# Side-chain swaps in a minibinder against a Prunus B3 domain-containing protein

The target is a B3 domain-containing protein from Prunus, or possibly one domain of it.

Target sequence: MDSALPENIKEVIHNFDGSDGAFVDRLSLTSDGHIQMPGKRLDADILHPEEKETLNAKHKMVVWFFGRGPEPEEEYLQMLNLVKYDNGTYSFEQGWDKVVKRSKLKNGDTIDLWSFVEKIDEENKKKNGPSFHRYFIMAKERPLRMCKWCHCTECSIF

Starting binder: DNRRSPRGFTVRFIRPSIALYKREDREAVEAAQGGLTEDEQARHRAQQHMIRKLERYLARALA

Here is the predicted structure of the unmutated complex.
């Protein structure tokens, strides 16, 4: 159950003037380095009707992906296409290889994925343009190694 | 440049990102030889929006 936003996720959302933060899923990279997202939360709770209409019509939706490399200073923002497959799962295309490279993701790594939107100001909105932009935030799963000091898995990265 | 915008992004992050996105956008437009597909137009618009957003953040960080 994902009832509250972690503080680091809130900070990223604030930094981009975003809103509507939500947990999307916990995912593992497949053997070929991709992810597939079940549609459960995206369809029920996250995607707006206009986004669902676009994706159900098999149009690609441009999104931004905020990630980090191994070091704190290695933050980046990658433009991707979000696509919906016939089986109802979602994936990222056109740029995902750069995410894998920049974040040093490996086969079998587990990530937590969060989402938010940035509403476009009325002054900057083009007529007939989108009302908002969709962002995703990748957080790597905390290590399962037990903390030597407290014997728990809740401690930050060692 | 370790100066930060009010949103917490550093100039060291912002400035190279602007340069990268401008270059990528220019290359995509040139590769299309003046004819962007609907998908390419959507990416171009999103890229231009991000460039403008980061330029605002940079200006705030340098003020």
């Amino acid at each position: 159950m994902d009832s509250a936003l972690p503080e680091n996720i809130k900070e990223v959302i604030h930094n981009f003037d975003g809103s509507d933060g939500a947990f999307v899923d916990r995912l593992s990279l497949t053997s070929d380095g991709h992810i597939q997202m079940p549609g459960k939360r995206l369809d029920a709770d996250i995607l707006h009707p206009e986004e669902k209409e676009t994706l159900n019509a098999k149009h690609k939706m441009v999104v931004w992906f905020f990630g980090r490399g191994p070091e704190p200073e290695e933050e980046y923002l990658q433009m991707l296409n979000l696509v919906k497959y016939d089986n109802g799962t979602y994936s990222f295309e056109q740029g995902w290889d750069k995410v894998v490279k920049r974040s040093k993701l490996k086969n079998g790594d587990t990530i937590d994925l969060w989402s938010f939107v940035e509403k476009i100001d009325e002054e900057n909105k083009k007529k007939n343009g989108p009302s908002f932009h969709r962002y995703f935030i990748m957080a790597k799963e905390r290590p399962l190694r037990m903390c030597k000091w407290c014997h728990c898995t809740e401690c930050s990265i060692f | 440049d370790n100066r930060r915008s009010p949103r917490g992004f550093t100039v060291r992050f912002i400035r190279p990102s602007i340069a990268l996105y401008k270059r990528e956008d220019r290359e995509a437009v040139e590769a299309a030889q003046g004819g962007l597909t609907e998908d390419e137009q959507a990416r171009h618009r999103a890229q231009q929006h991000m460039i403008r957003k980061l330029e605002r953040y940079l200006a705030r960080a340098l003020a």

All structures and changes in binding described here are computed predictions, not measurements.

## The second helix and the N-terminal loop

The first variant carries H49N+Y57F, and its predicted binding is about that of the parent, meaning the best design so far, here the starting one. In the binder's second helix, His49 hydrogen-bonds to target Glu118 and rests against His133, whereas Asn49 only grazes His133. Binder Tyr57 hydrogen-bonds to target Asp17 and the backbone of Asn15, while Phe57, lacking the hydroxyl, makes no lasting contact. These bonds apparently add little, perhaps because water can satisfy the same groups.

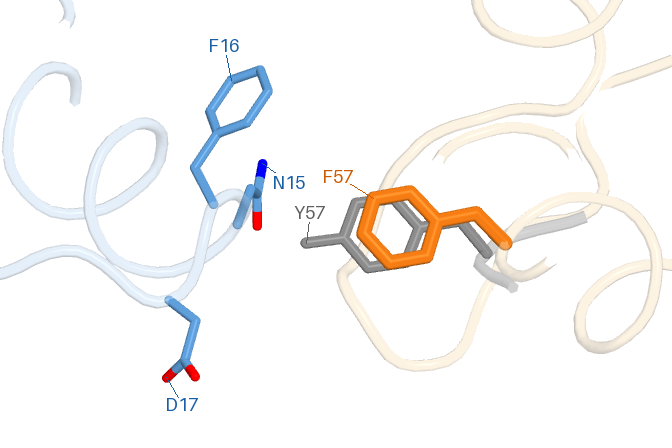
The Y57F swap, with the old side chain in gray, the new one in orange, and target Asn15, Phe16 and Asp17 in blue. These views use one predicted model apiece and draw its polar contacts as dashes; the discussion ignores those that don't recur across predictions.

For F9N+A46L, the model expects binding to fall. Phe9, in the binder's loop, lies against target Asn15 and Phe16, and the small, polar Asn9 lets go of both. Nearby, binder Arg7 loses its salt bridge to target Asp17. Binder Leu46 reaches beyond alanine's partner, target Val62, to Trp64, Met79 and His133. Lost nonpolar contact in the loop is a plausible cause, though crowding by the leucine cannot be excluded.

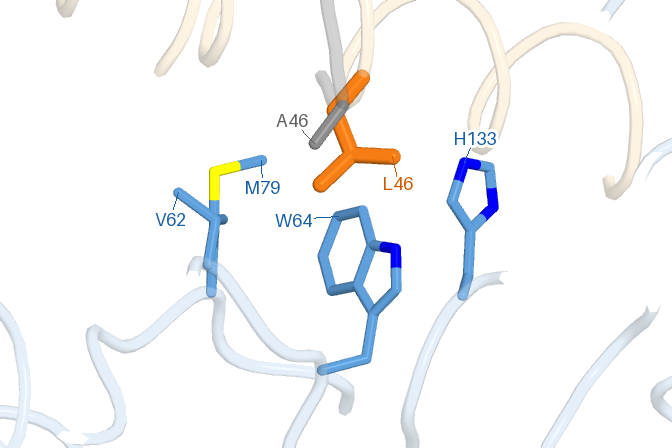
The A46L swap beside target Val62, Trp64, Met79 and His133.

## The surface around target Trp64

M50Q reads as a non-event for predicted binding. Binder Met50 sits against target Trp64, Leu77 and Tyr135. Gln50 keeps the first two contacts and hydrogen-bonds to the tyrosine. Its similar length and flexibility, together with that bond, may offset the cost of putting an amide among nonpolar groups. The parent keeps methionine.

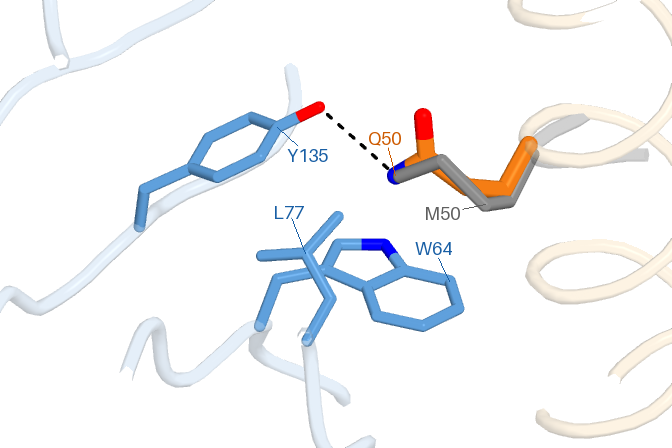
The M50Q swap with target Trp64, Leu77 and Tyr135.

With Y21I installed, the design is predicted to be a superior binder. Tyr21, in the binder's first helix, leans on target Trp64 and hydrogen-bonds to the backbone of Leu77. Ile21 keeps only the tryptophan contact, and binder Arg7 loses its salt bridge. However, binder Phe13 gains contact with target Phe16 and Leu77, and binder Tyr57 also meets Phe16. The smaller side chain may let the helix settle more snugly on this nonpolar surface. The variant becomes the parent.

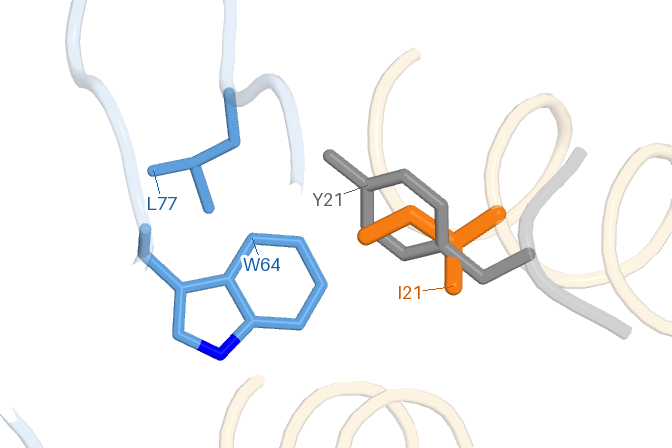
The Y21I swap next to target Trp64 and Leu77.

The L20Q+D39L variant is modelled as binding more tightly than the parent. Binder Leu20 only brushes target Arg102, whereas Gln20 hydrogen-bonds to it and to Gln78. In the second helix, Asp39 scarcely reaches target Lys60, while Leu39 lies against both Lys60 and Asn81. The salt bridge of binder Arg7 also returns. Each swap seems to suit its surroundings, with an amide meeting polar partners and a leucine probably using the lysine's hydrocarbon stem. Their shares cannot be separated, and both are carried forward.

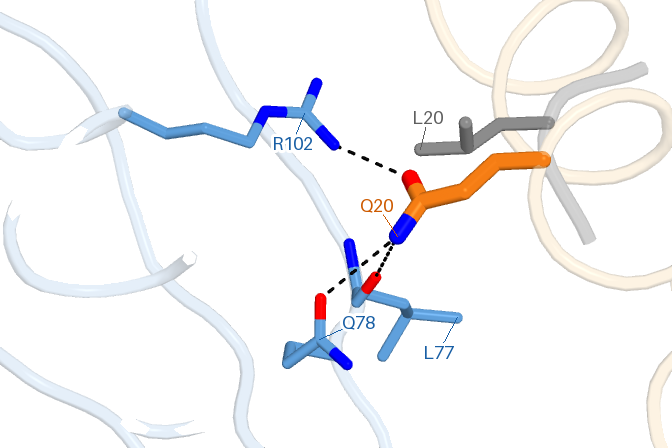
The L20Q swap among target Leu77, Gln78 and Arg102.

The predicted change in binding for Q47I is a decrease. Binder Gln47 and Ile47 both rest on target Trp64 and Met79, so the contacts do not explain the loss. One possibility is that a side chain branching close to the backbone fits poorly at this point in the helix.

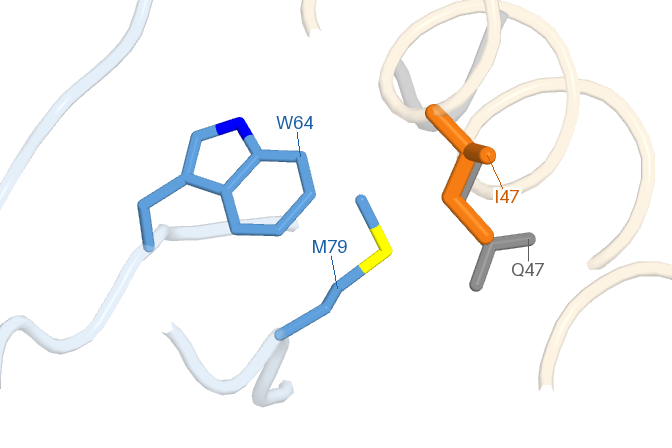
The Q47I swap facing target Trp64 and Met79.

For Q47W+H49R, the model expects binding to hold. Binder Trp47 has the same partners as glutamine. Arg49 replaces histidine's hydrogen bond to target Glu118 with a salt bridge and stays against His133. Meanwhile, binder Leu39 parts from target Asn81, and binder Lys53 loses its hydrogen bond to the backbone of target Phe16. Gains and losses may cancel, and the parent stands.

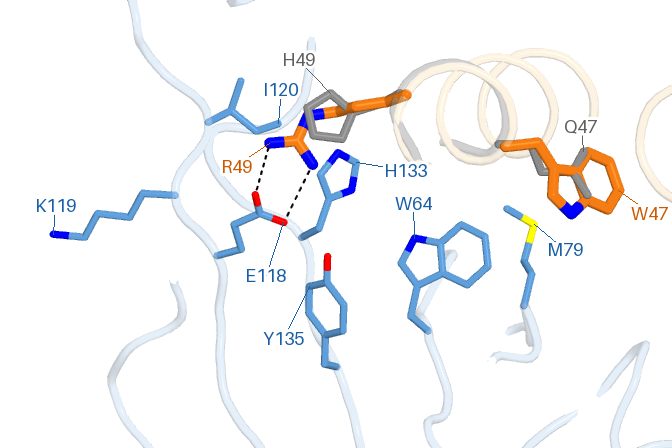
The Q47W+H49R swaps with target residues including Trp64, Met79, Glu118 and His133.

## Target Asn15 to Asp17 and the neighboring strands

As modelled, R7K makes little difference to binding. Like arginine, binder Lys7 lies against target Asn15 and forms a salt bridge with Asp17, and it adds a backbone hydrogen bond to Asn15. Either positive side chain appears to serve, and the parent retains arginine.

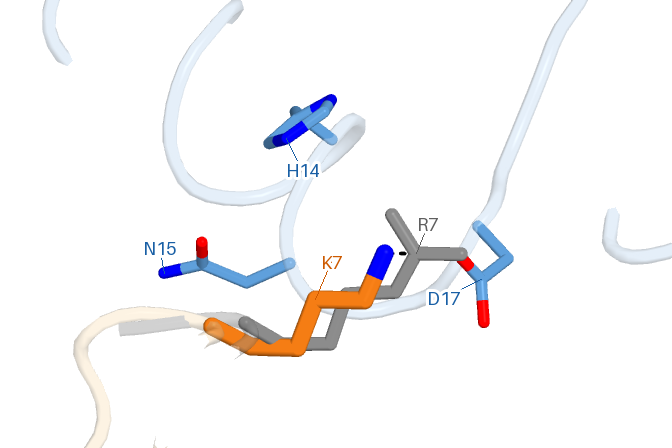
The R7K swap near target His14, Asn15 and Asp17.

With Q47W installed alone, the design is expected to be an equivalent binder. Binder Trp47 again covers target Trp64 and Met79, and binder Leu39 again loses touch with target Asn81, which ties that loss to the tryptophan. The large ring finds room but no new partner, and it is not kept.

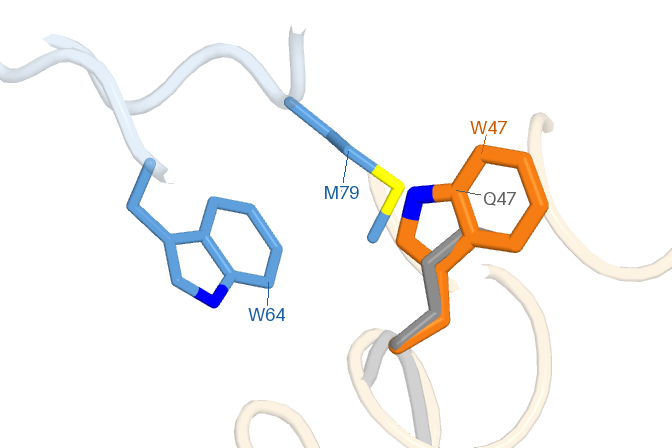
The Q47W swap against target Trp64 and Met79.

The R12K+K53G variant is predicted to bind less tightly than the parent. Binder Arg12 touches target Glu73, but Lys12 has no stable partner. Binder Lys53 lies along target Phe16 and Glu118, hydrogen-bonding to the backbone of the former and pairing with the charge of the latter. Glycine removes all of this and also tends to destabilize helices. In addition, binder His49 loses its bond to target Glu118, and binder Met50 its contact with target Phe16. K53G looks the likelier cause, although it is not tested alone.

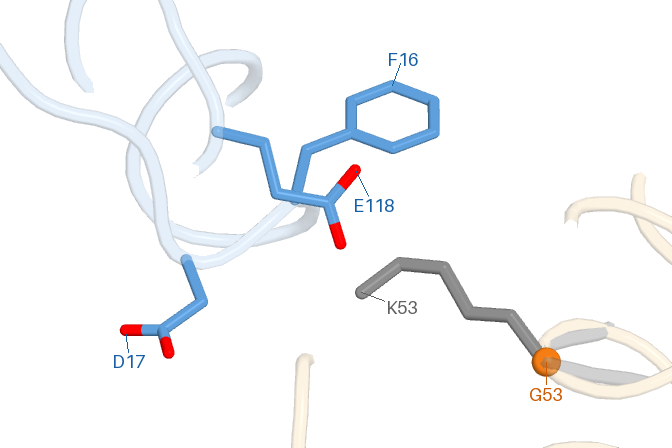
The K53G swap opposite target Phe16, Asp17 and Glu118.

For F9M+E24F, the computed change in binding is essentially none. Binder Met9 preserves phenylalanine's contacts with target Asn15 and Phe16, suggesting that an aromatic ring is not required there. Binder Phe24 rests against target Lys98 where Glu24 forms a salt bridge, and binder Gln20 loses its hydrogen bond to target Gln78. New packing may balance the lost polar interactions. Neither swap is retained.

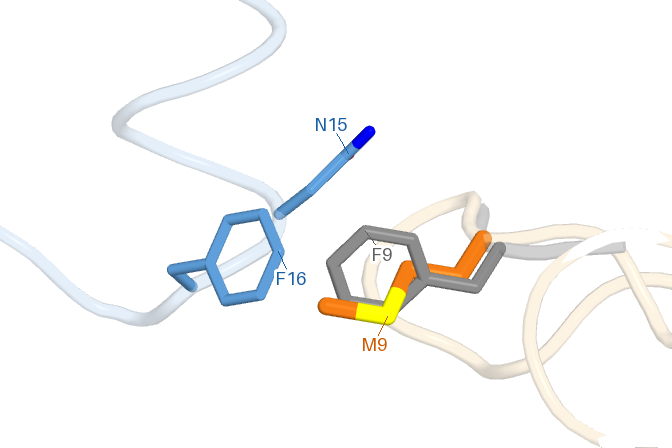
The F9M swap beside target Asn15 and Phe16.

For R7K+F9L+Y57D, the model expects binding to rise. Binder Lys7 keeps the salt bridge to target Asp17, and Leu9 stays against target Asn15 and Phe16. In this parent Tyr57 only skims Asn15, and Asp57 makes no persistent contact. Binder Phe13 regains target Phe16, while binder Lys53 loses its bond to that residue's backbone. The contacts offer no clear reason for the gain. R7K is neutral alone, which points to the other swaps or to the combination. All three pass into the new parent.

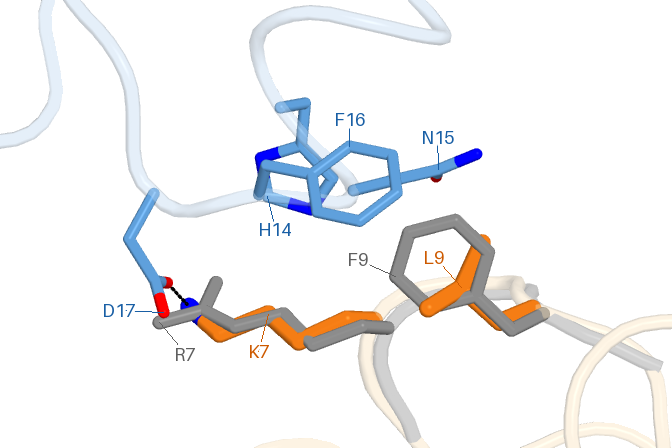
The R7K+F9L swaps alongside target His14, Asn15, Phe16 and Asp17.

R4K amounts to neither gain nor loss in predicted binding. Arg4, in the binder's loop, has only a glancing contact with target Glu11, and Lys4 has none that lasts. The position seems peripheral, and the parent is unchanged.

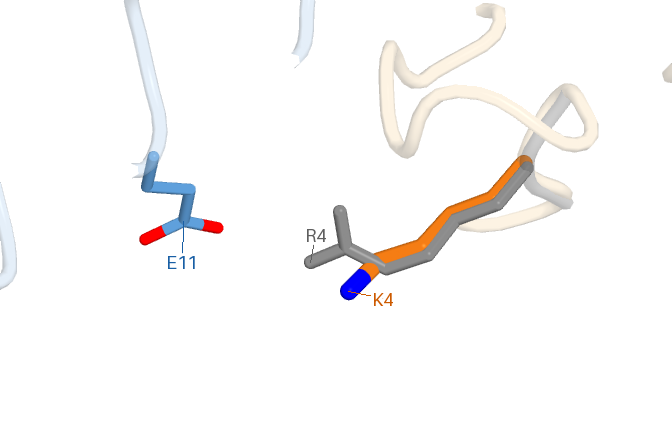
The R4K swap near target Glu11.

## The second helix across target Met79

With Q47S+M50W installed, the design is predicted to be a far inferior binder. Binder Gln47 rests on target Met79, whereas the short Ser47 hardly reaches it or Trp64. Binder Trp50 retains methionine's partners, target Phe16, Trp64, Leu77 and Tyr135, and even hydrogen-bonds to the tyrosine. Binder Lys7 slips off target Asn15. A rigid, bulky ring may strain a site that accepts flexible methionine or glutamine, but lost packing at position 47 could also contribute.

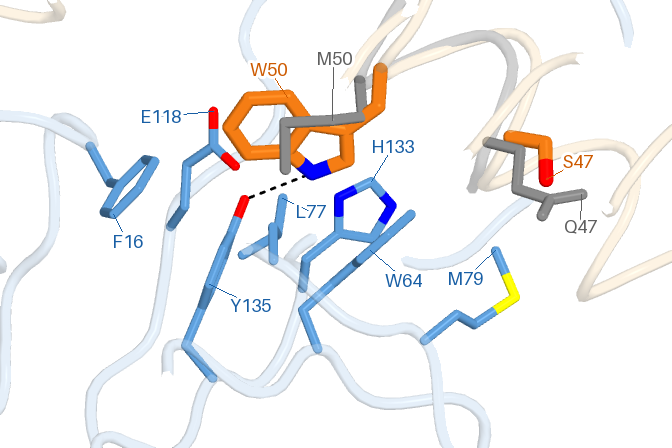
The Q47S+M50W swaps amid target residues including Phe16, Trp64, Leu77, Met79 and Tyr135.

The Q47W variant of the current parent is computed to bind about as tightly as that parent. Binder Trp47 adds target Trp64 to the Met79 contact that glutamine makes here, without evident benefit. Bulk is tolerated at this position, but glutamine stays.

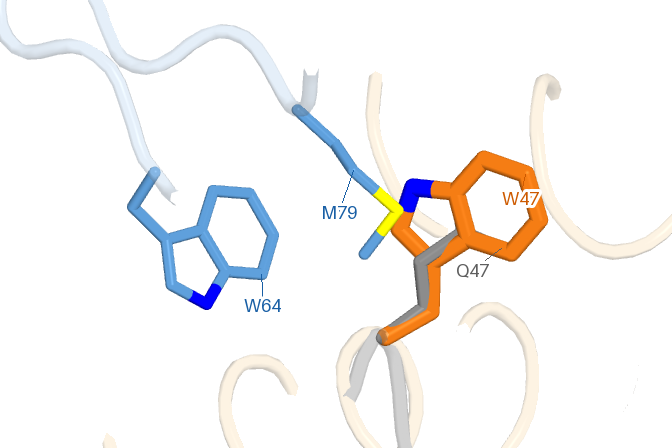
The Q47W swap with target Trp64 and Met79.

The modelled change in binding for R43L is a decrease. Binder Arg43 stretches across target Val62, Met79 and Gln94 and hydrogen-bonds to Asn81. Leu43 keeps only the nonpolar partners, Val62 and Met79, and binder Leu39 also loses Asn81. The site appears to use both parts of arginine, the stem for packing and the tip for hydrogen bonding.

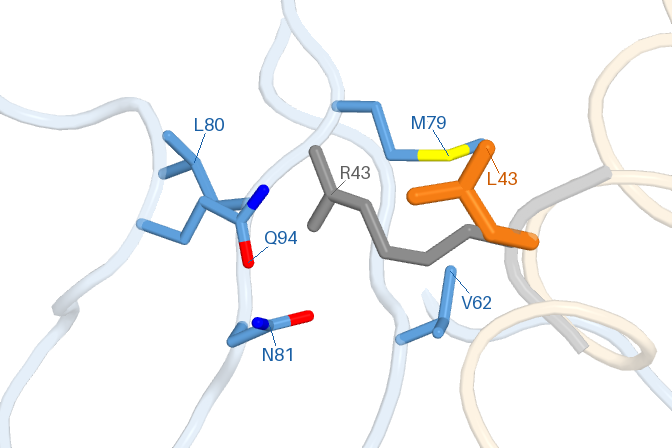
The R43L swap over target Val62, Met79, Leu80, Asn81 and Gln94.

## The whole interface

The best design carries R7K+F9L+L20Q+Y21I+D39L+Y57D. It is predicted to bind far better than the starting binder, and its interface is modelled with confidence.

Final sequence: DNRRSPKGLTVRFIRPSIAQIKREDREAVEAAQGGLTELEQARHRAQQHMIRKLERDLARALA

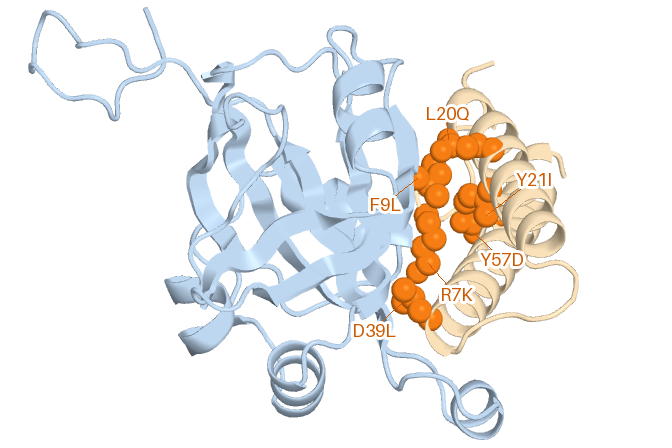
The final complex, with the target in pale blue, the binder in pale orange, and side chains that differ from the start as orange spheres.

The predictions favor a binder that covers target Phe16, Trp64 and Leu77 with well-fitting, mostly nonpolar side chains. These are leucine or another hydrophobic residue at binder position 9, phenylalanine at 13, isoleucine rather than tyrosine at 21, and flexible methionine or glutamine at 50.

Around this center they favor polar side chains with reach: binder Gln20 for target Gln78 and Arg102, binder Arg43 for target Asn81, and binder Lys53 for target Asp17 and Glu118. Lysine or arginine at binder position 7 also pairs with Asp17, and leucine at 39 suits target Lys60 and Asn81. Support for positions 9, 20, 39 and 53 comes only from combined swaps, and for Phe13 only from its contacts.

The predictions disfavor leucine at binder position 43 and isoleucine at 47, where glutamine or tryptophan serves. They also disfavor the pairs F9N+A46L, R12K+K53G and, most strongly, Q47S+M50W. Positions 4, 24 and 49 tolerate the swaps tried, and position 57 needs no target contact. An added hydrogen bond or a larger ring does not by itself improve predicted binding to this surface.